# Designing a minibinder for a GIY-YIG domain-containing protein

The target is a GIY-YIG domain-containing protein: MKPTGTHNYFVYILTNKNKTVLYVGVTEDLKERLYYHQNPISEHNRIPFTTKYACYYLVYFERFEDVSQAIDREKQIKKWSRTKKESLINATNPEWRFLNDEI

The starting binder: LEGKWVQLGDLLVKPKKIGEREYEVHIKDLISGDEYKLNIAYKIDENGEPIPLMSLSPLNEKEAIKEDKEISFPSEEQFKEIAKYFKALEEQ

Computed backbone of the complex, before any changes:
Amino acid sequence: MKPTGTHNYFVYILTNKNKTVLYVGVTEDLKERLYYHQNPISEHNRIPFTTKYACYYLVYFERFEDVSQAIDREKQIKKWSRTKKESLINATNPEWRFLNDEI
Amino acid sequence: LEGKWVQLGDLLVKPKKIGEREYEVHIKDLISGDEYKLNIAYKIDENGEPIPLMSLSPLNEKEAIKEDKEISFPSEEQFKEIAKYFKALEEQ
């Protein structure tokens, strides 16, 4: 159980079932954001990246109190090569377990 | 480091090598007109075929998907063709 409505910002990485696609995001509410990734608004003609590739599975997250630090970290990680993003995930989650039920 | 634009089916792709078997790829979709970047790596399966590994890379400081524009990202088949092209480049 996590507190809500406090200074919580999360940088996170999602993958698809086969672990071939990665998505990096930042949010104030990780549970809510994962729900929206899995349940995009059907009224839009847009197909978000995570919807197109079914990137619904959380494999990494970091918590920040400072929104600027979270944004800077997200930008940093987004620029990384795939290999470097994998190294980040492997350091704490070497089996790439789907962490969705643990947040 | 920056490569030339190459046409792969309905995509124009411009790769920039960023590591072993890894590319930042600038893509122009000739059908939709969309333009975006992906980080595409690949690994080789037991049959010697490339398996693409990818993640979204923004074109600038702002994310490409932050705009209200719908983006027609590549199909799985198009990713495989891009990975095959990269494998061929590495072998030359």
């Amino acid at each position: 159980m996590k507190p809500t409505g406090t200074h919580n910002y999360f940088v996170y990485i999602l993958t698809n079932k086969n672990k071939t696609v990665l998505y990096v995001g930042v949010t104030e509410d990780l549970k809510e954001r994962l729900y929206y990734h899995q349940n995009p608004i059907s009224e839009h003609n847009r197909i978000p990246f995570t919807t197109k590739y079914a990137c619904y599975y959380l494999v990494y997250f970091e918590r920040f109190e400072d929104v600027s630090q979270a944004i800077d970290r997200e930008k940093q990680i987004k620029k990384w090569s795939r290999t470097k993003k994998e190294s980040l995930i492997n350091a704490t989650n070497p089996e790439w377990r789907f962490l969705n039920d643990e947040i | 480091l920056e490569g030339k634009w190459v046409q792969l089916g309905d995509l124009l792709v411009k790769p920039k090598k960023i590591g072993e078997r890894e590319y930042e790829v600038h893509i122009k979709d000739l059908i939709s007109g969309d333009e975006y970047k992906l980080n595409i790596a690949y690994k080789i399966d037991e049959n010697g075929e490339p398996i693409p590994l990818m993640s979204l890379s923004p074109l600038n400081e702002k994310e490409a998907i932050k705009e209200d524009k719908e983006i027609s990202f590549p199909s799985e088949e198009q990713f495989k063709e891009i990975a095959k092209y990269f494998k061929a480049l590495e072998e030359q």

All structures and effects on binding described here are computed predictions, presumably reasonable guesses, and none has been measured.

## Candidate 1

Is serine in place of the binder's Leu53 bad news for binding?

Prediction: Yes, binding is expected to suffer. Leu53, on the binder's fifth strand, rests against target Thr20 and Arg82. With serine, the binder has no reliable placement, probably because such a small, polar side chain cannot replace leucine's packing. The starting binder remains the working design, on which each candidate is built until one improves on it.

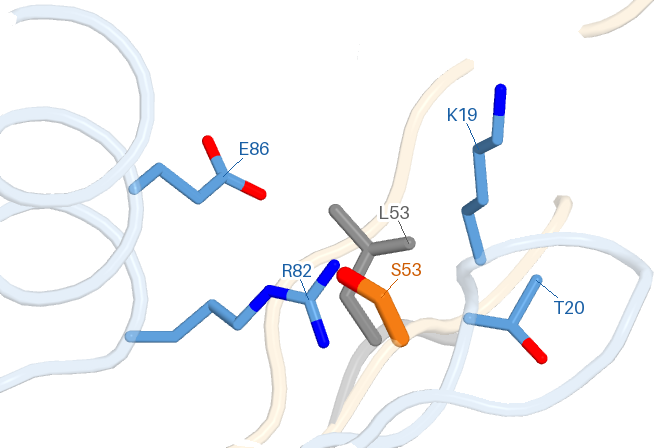
Serine in place of Leu53 near target Lys19, Thr20, Arg82 and Glu86, with the old side chain gray, the new one orange and target residues blue. Only one of the repeated predictions is pictured each time, with dashes for its possible hydrogen bonds; only those that persist from model to model count as bonds in the text.

## Candidate 2

True or false: with glutamate in place of Ser72, the binder holds the target less tightly than the working design does.

Prediction: False; modelled binding is roughly equal. This loop serine only grazes target Lys52, whereas glutamate forms a salt bridge with it. Charge pairs often gain little when water competes for both partners, which may be the case here. Serine stays.

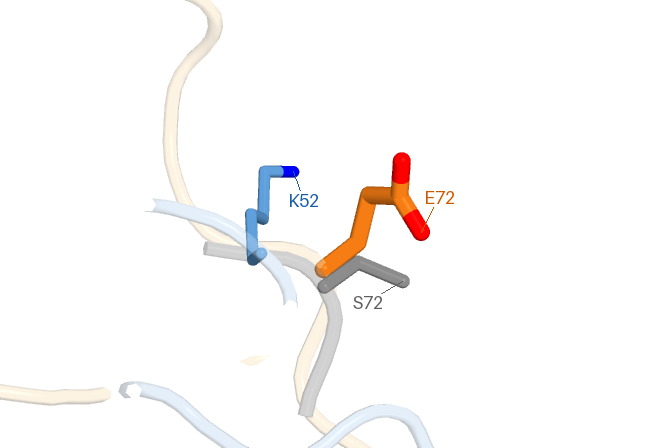
Glutamate in place of Ser72, beside target Lys52.

## Candidate 3

Does the binder with glutamate in place of Leu53 bind less well than the working design?

Prediction: Yes, it is predicted to bind less well. Glutamate could in principle pair with target Arg82, but no convincing bound arrangement emerges. Leucine's nonpolar contact with target Thr20 and Arg82 seems more useful than an opposite charge, and it is retained.

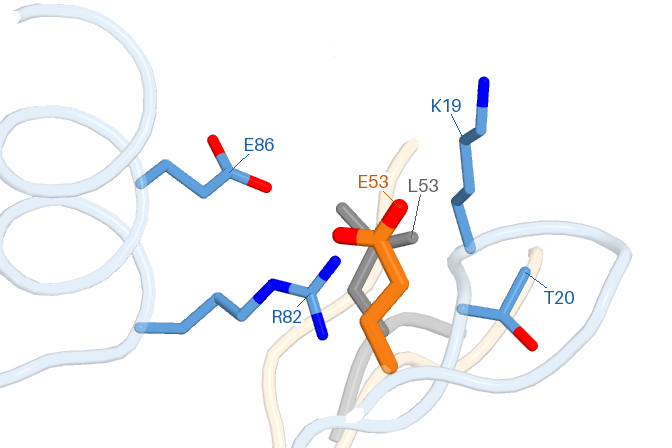
Glutamate in place of Leu53, with target Lys19, Thr20, Arg82 and Glu86.

## Candidate 4

Is it true that glutamine in place of the binder's Leu53 makes for poorer binding?

Prediction: Yes, computed binding is poorer, and the change is dropped. Glutamine is uncharged and near leucine in size, yet the binder's position again becomes uncertain. This suggests that the patch formed by target Thr20 and Arg82 needs hydrophobic character as well as bulk.

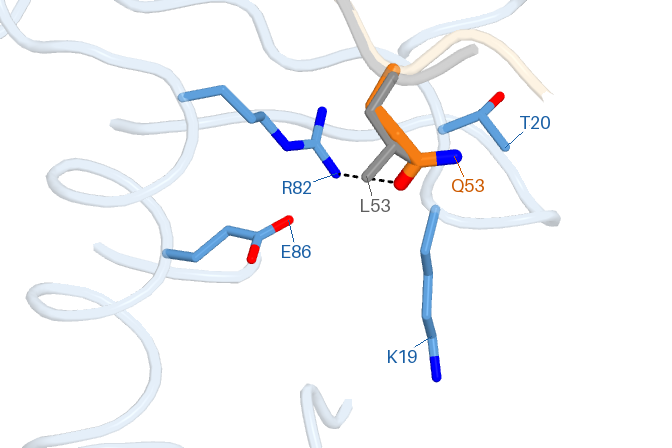
Glutamine in place of Leu53, with target Lys19, Thr20, Arg82 and Glu86.

## Candidate 5

What is the verdict on leucine in place of the binder's Glu22: tighter, looser or the same binding?

Prediction: Looser, as modelled. Glu22, on the third strand, hydrogen-bonds to the backbone of target Arg82 and Thr83 and to the Thr83 side chain, which it also lies against. Leucine's side chain cannot form such bonds, a likely reason that no dependable complex appears. Glutamate stays.

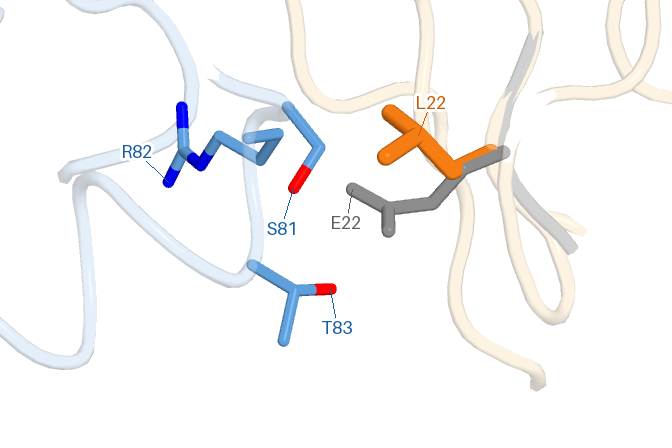
Leucine in place of Glu22, with the variant laid onto the earlier design's pose beside target Ser81, Arg82 and Thr83.

## Candidate 6

Is tyrosine in place of the binder's Phe73 bad news for binding?

Prediction: No, the predicted effect is neutral. This loop phenylalanine nestles against target Phe49, Lys52 and Tyr53, and its backbone hydrogen-bonds to Lys52. Tyrosine preserves all of this except the packing against Lys52, while binder Glu61 gains contact with target Lys79. The shared aromatic ring appears to do the work, and the change is not adopted.

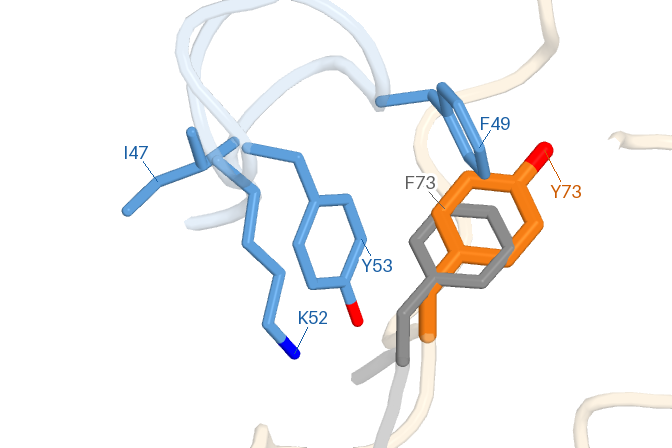
Tyrosine in place of Phe73, with target Ile47, Phe49, Lys52 and Tyr53.

## Candidate 7

True or false: with arginine in place of Lys69, the binder holds the target less tightly than the working design does.

Prediction: False; expected binding is about equal. The loop lysine just brushes target Arg46, and arginine makes no lasting contact with the target. Exchanging positive side chains at this fringe seems to matter little, so lysine remains.

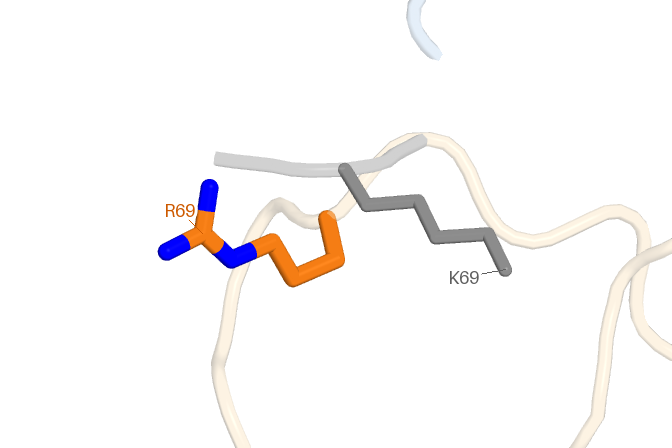
Arginine in place of Lys69, with the old binder laid onto the new pose and no target residue close enough to draw.

## Candidate 8

Does the binder with tryptophan in place of Glu22 bind less well than the working design?

Prediction: Yes, modelled binding is weaker, and the change is set aside. Where glutamate hydrogen-bonds to target Arg82 and Thr83, tryptophan leaves the binder without a well-defined position. As with leucine, a hydrophobic side chain seems a poor substitute for a hydrogen-bond acceptor.

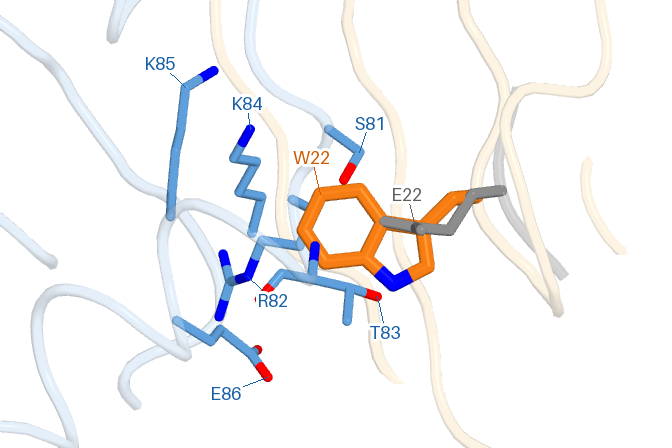
Tryptophan in place of Glu22, with the variant laid onto the earlier design's pose beside target Ser81, Arg82, Thr83, Lys84, Lys85 and Glu86.

## Candidate 9

Is it true that leucine in place of the binder's Phe79 makes for poorer binding?

Prediction: No, predicted binding is far stronger. On the binder's first helix, both phenylalanine and leucine lean against target Tyr53. Elsewhere, binder Met54 gains packing against target Phe49 and loses its backbone hydrogen bond to target Arg82. The smaller leucine may let the binder settle better against these aromatic residues, though the contacts do not fully explain so large a gain. Leu79 joins the working design.

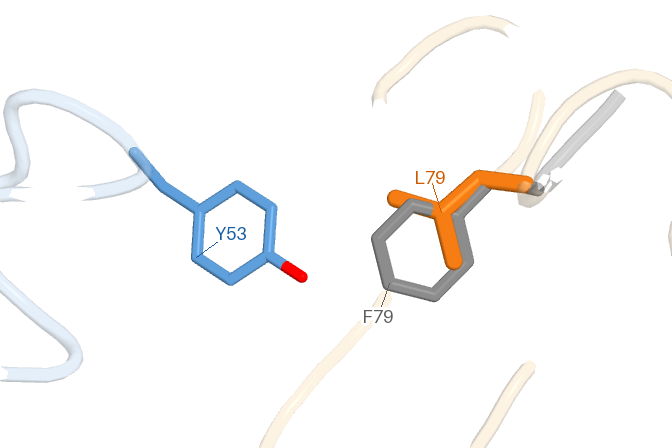
Leucine in place of Phe79, beside target Tyr53.

## Candidate 10

What is the verdict on glutamine in place of the binder's Leu53, now alongside Leu79: tighter, looser or the same binding?

Prediction: Far looser, as computed. Leucine still sits against target Thr20 and Arg82, and glutamine again yields no trustworthy placement. The improvement in the helix apparently cannot make up for losing nonpolar packing on this strand. Leu53 stays.

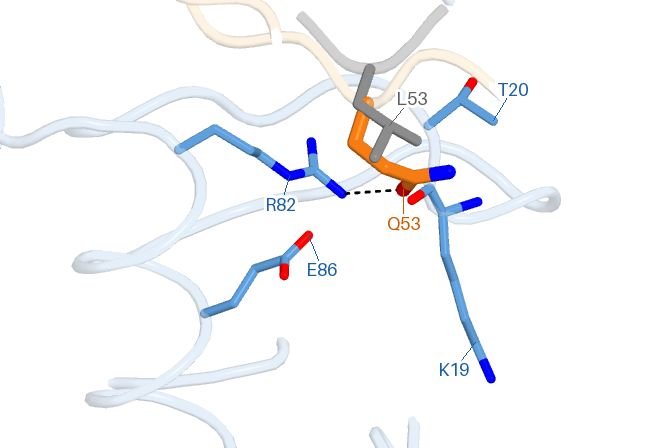
Glutamine in place of Leu53, near target Lys19, Thr20, Arg82 and Glu86.

## Candidate 11

Is isoleucine in place of the binder's Phe73 bad news for binding?

Prediction: Yes, binding is expected to suffer greatly. In the working design, Phe73 touches target Phe49 and Tyr53 and bonds through its backbone to target Lys52. With isoleucine, the complex cannot be modelled with confidence. Since tyrosine is tolerated, the site seems to need a flat aromatic ring, which a branched hydrophobic chain cannot mimic. The change is dropped.

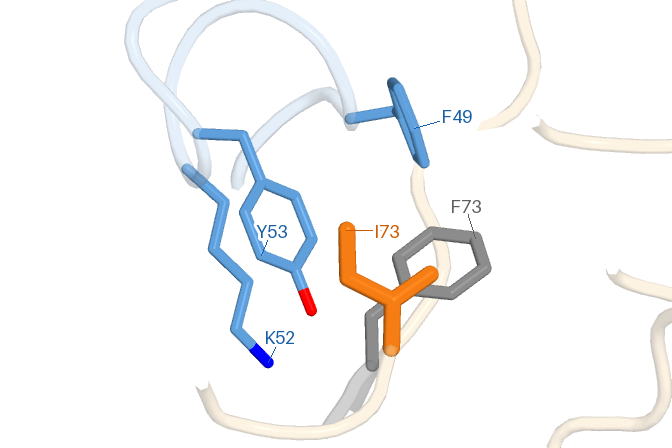
Isoleucine in place of Phe73, with target Phe49, Lys52 and Tyr53.

## Candidate 12

True or false: with glutamine in place of Glu61, the binder holds the target less tightly than the working design does.

Prediction: True, it is predicted to bind less tightly. The loop glutamate lightly touches target Lys79, while glutamine skims target Lys78. Elsewhere, binder Ile18 loses contact with target Ser81, and binder Glu22 loses its hydrogen bonds to target Thr83. Removing a negative charge near these lysines may reduce attraction, though such faint contacts leave the cause uncertain. Glu61 stays.

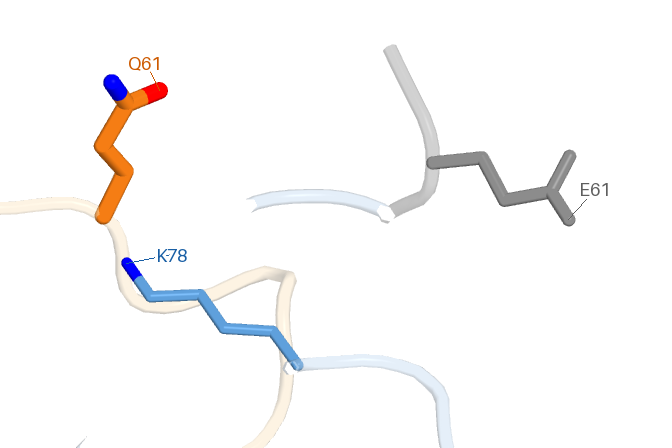
Glutamine in place of Glu61 near target Lys78, with the old binder laid onto the new pose.

## Candidate 13

Does the binder with tryptophan in place of Phe73 bind less well than the working design?

Prediction: No, it is predicted to bind better. Tryptophan keeps the contacts with target Phe49 and Tyr53, and trades the backbone hydrogen bond to target Lys52 for packing against that residue. Its ring NH, which phenylalanine lacks, can donate a hydrogen bond, and one forms to the backbone of target Ile47.

Nearby, binder Glu70 now lies against target Ile47 and Pro48, and binder Ile71 pairs backbone to backbone with Ile47. This closer fit of the loop plausibly outweighs the loss of binder Glu22's bond to the backbone of target Thr83. Trp73 joins Leu79 in the working design.

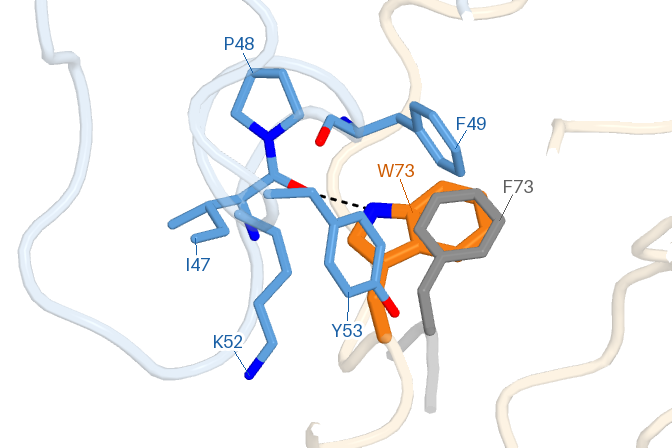
Tryptophan in place of Phe73, with target Ile47, Pro48, Phe49, Lys52 and Tyr53.

## Candidate 14

Is it true that glutamate in place of the binder's Ser72, now next to Trp73, makes for poorer binding?

Prediction: No, computed binding is comparable. Either residue makes only glancing contact with target Asn45 and Arg46, and the earlier salt bridge to target Lys52 does not appear. Binder Glu70 loses its packing against target Ile47 and Pro48 at no evident cost. The working design keeps serine.

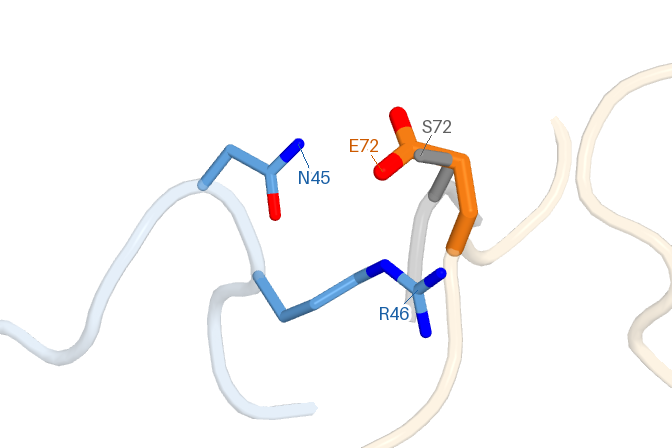
Glutamate in place of Ser72, with target Asn45 and Arg46.

## Candidate 15

What is the verdict on valine in place of the binder's Ile65: tighter, looser or the same binding?

Prediction: About the same, as modelled. Neither side chain at this loop position stays in touch with the target, so trimming a carbon probably leaves the packing much as it is. A salt bridge between binder Glu61 and target Lys79 disappears without a clear penalty. Isoleucine remains.

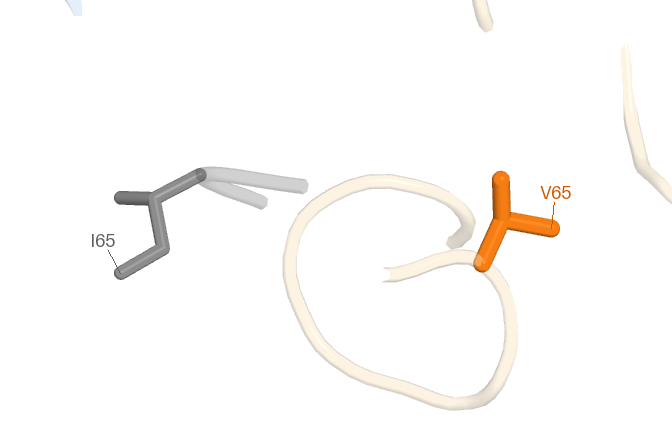
Valine in place of Ile65, with the old binder laid onto the new pose and no target residue close enough to draw.

## Candidate 16

Is valine in place of the binder's Ala41 bad news for binding?

Prediction: Yes, predicted binding falls sharply. Alanine, on the fourth strand, scarcely reaches target Arg82; valine presses against it, and the binder shifts. Binder Glu22 loses its packing against target Ser81 and Arg82 and its hydrogen bond to the Arg82 backbone, bonding instead to the backbone of target Thr83.

Binder Lys37 gains a hydrogen bond to the backbone of target Lys79, and binder Asn39 meets target Ser81, but these do not compensate. Valine's extra bulk probably pushes the binder out of a better fit, so alanine stays.

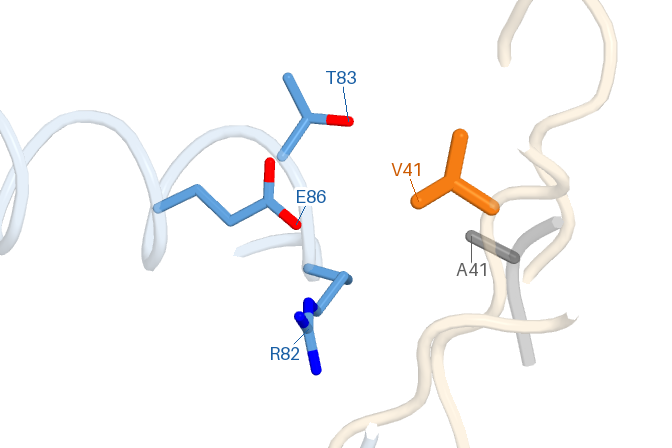
Valine in place of Ala41, with target Arg82, Thr83 and Glu86.

## Candidate 17

True or false: with serine in place of Glu70, the binder holds the target less tightly than the working design does.

Prediction: False; expected binding is roughly equal. The loop glutamate lies along target Arg46, Ile47 and Pro48, and serine gives up only the contact with Pro48. Neither length nor negative charge seems essential here, even beside an arginine. The change is not carried forward.

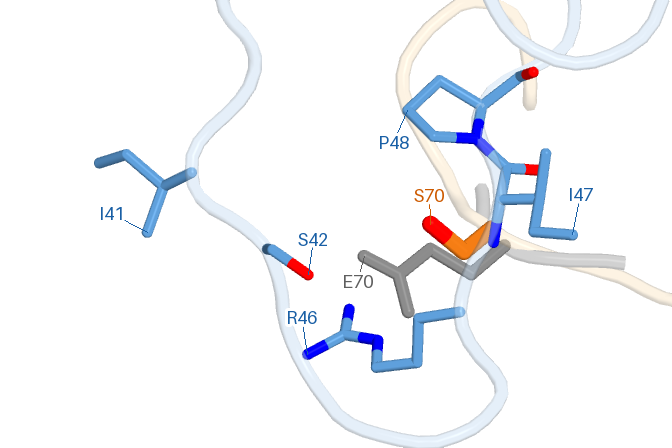
Serine in place of Glu70, with target Ile41, Ser42, Arg46, Ile47 and Pro48.

## Candidate 18

Does the binder with phenylalanine in place of Met54 bind less well than the working design?

Prediction: No, modelled binding improves. On the fifth strand, both residues pair their backbone with that of target Thr20 and Leu22, and tuck their side chain against target Val21, Phe49 and Tyr53. Binder Trp73 also gains contact with target Pro48. With the same partners at position 54, the likely explanation is that a rigid ring fits this aromatic-rich patch better than flexible methionine. Phe54 enters the working design.

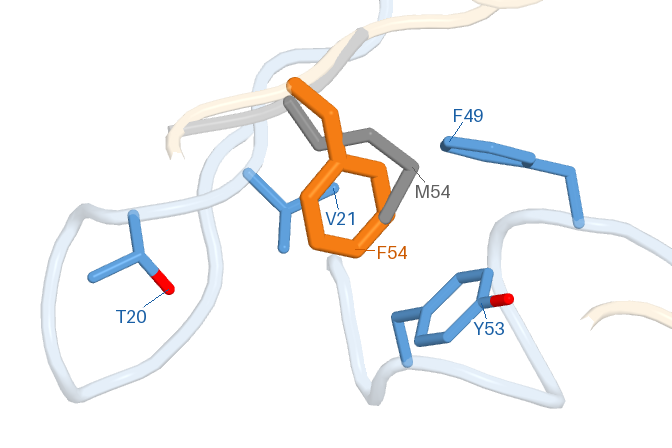
Phenylalanine in place of Met54, with target Thr20, Val21, Phe49 and Tyr53.

## The resulting design

The best design carries phenylalanine in place of Met54, tryptophan in place of Phe73 and leucine in place of Phe79. It is predicted to bind far better than the starting binder, and its interface is modelled with confidence.

Its sequence: LEGKWVQLGDLLVKPKKIGEREYEVHIKDLISGDEYKLNIAYKIDENGEPIPLFSLSPLNEKEAIKEDKEISWPSEEQLKEIAKYFKALEEQ

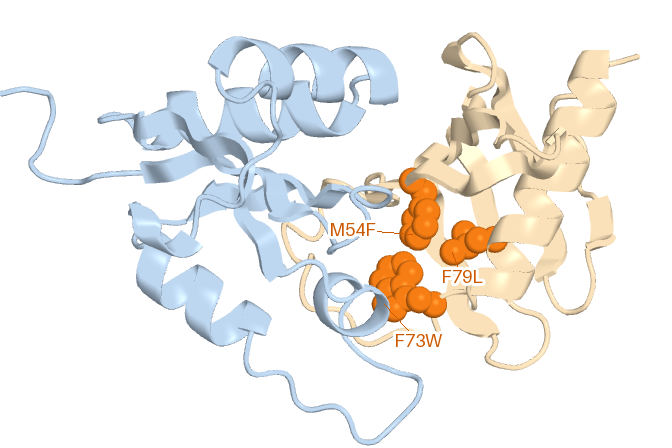
The whole final complex, with the target pale blue, the binder pale orange and the side chains that differ from the start as orange spheres.

## What does this target want from a binder?

The predictions favor well-fitted hydrophobic side chains around target Phe49 and Tyr53. Binder position 54 does better with phenylalanine, on a strand whose backbone pairs with target Thr20 and Leu22. Position 73 favors an aromatic ring, especially tryptophan, which also bonds to the backbone of target Ile47. At position 79, the smaller leucine suits target Tyr53 far better than phenylalanine does.

Around target Arg82, the predictions favor keeping the binder's nonpolar Leu53, its hydrogen-bond-accepting Glu22 and its small Ala41. Near target Lys78 and Lys79, binder Glu61 is preferred to neutral glutamine, though the reason is less certain. The changes tried at binder loop positions 65, 69, 70 and 72 make little computed difference, even when one adds a salt bridge.

The binder changes to avoid, by these predictions, are polar or charged side chains at 53, hydrophobic ones at 22, loss of the aromatic ring at 73 and added bulk at 41.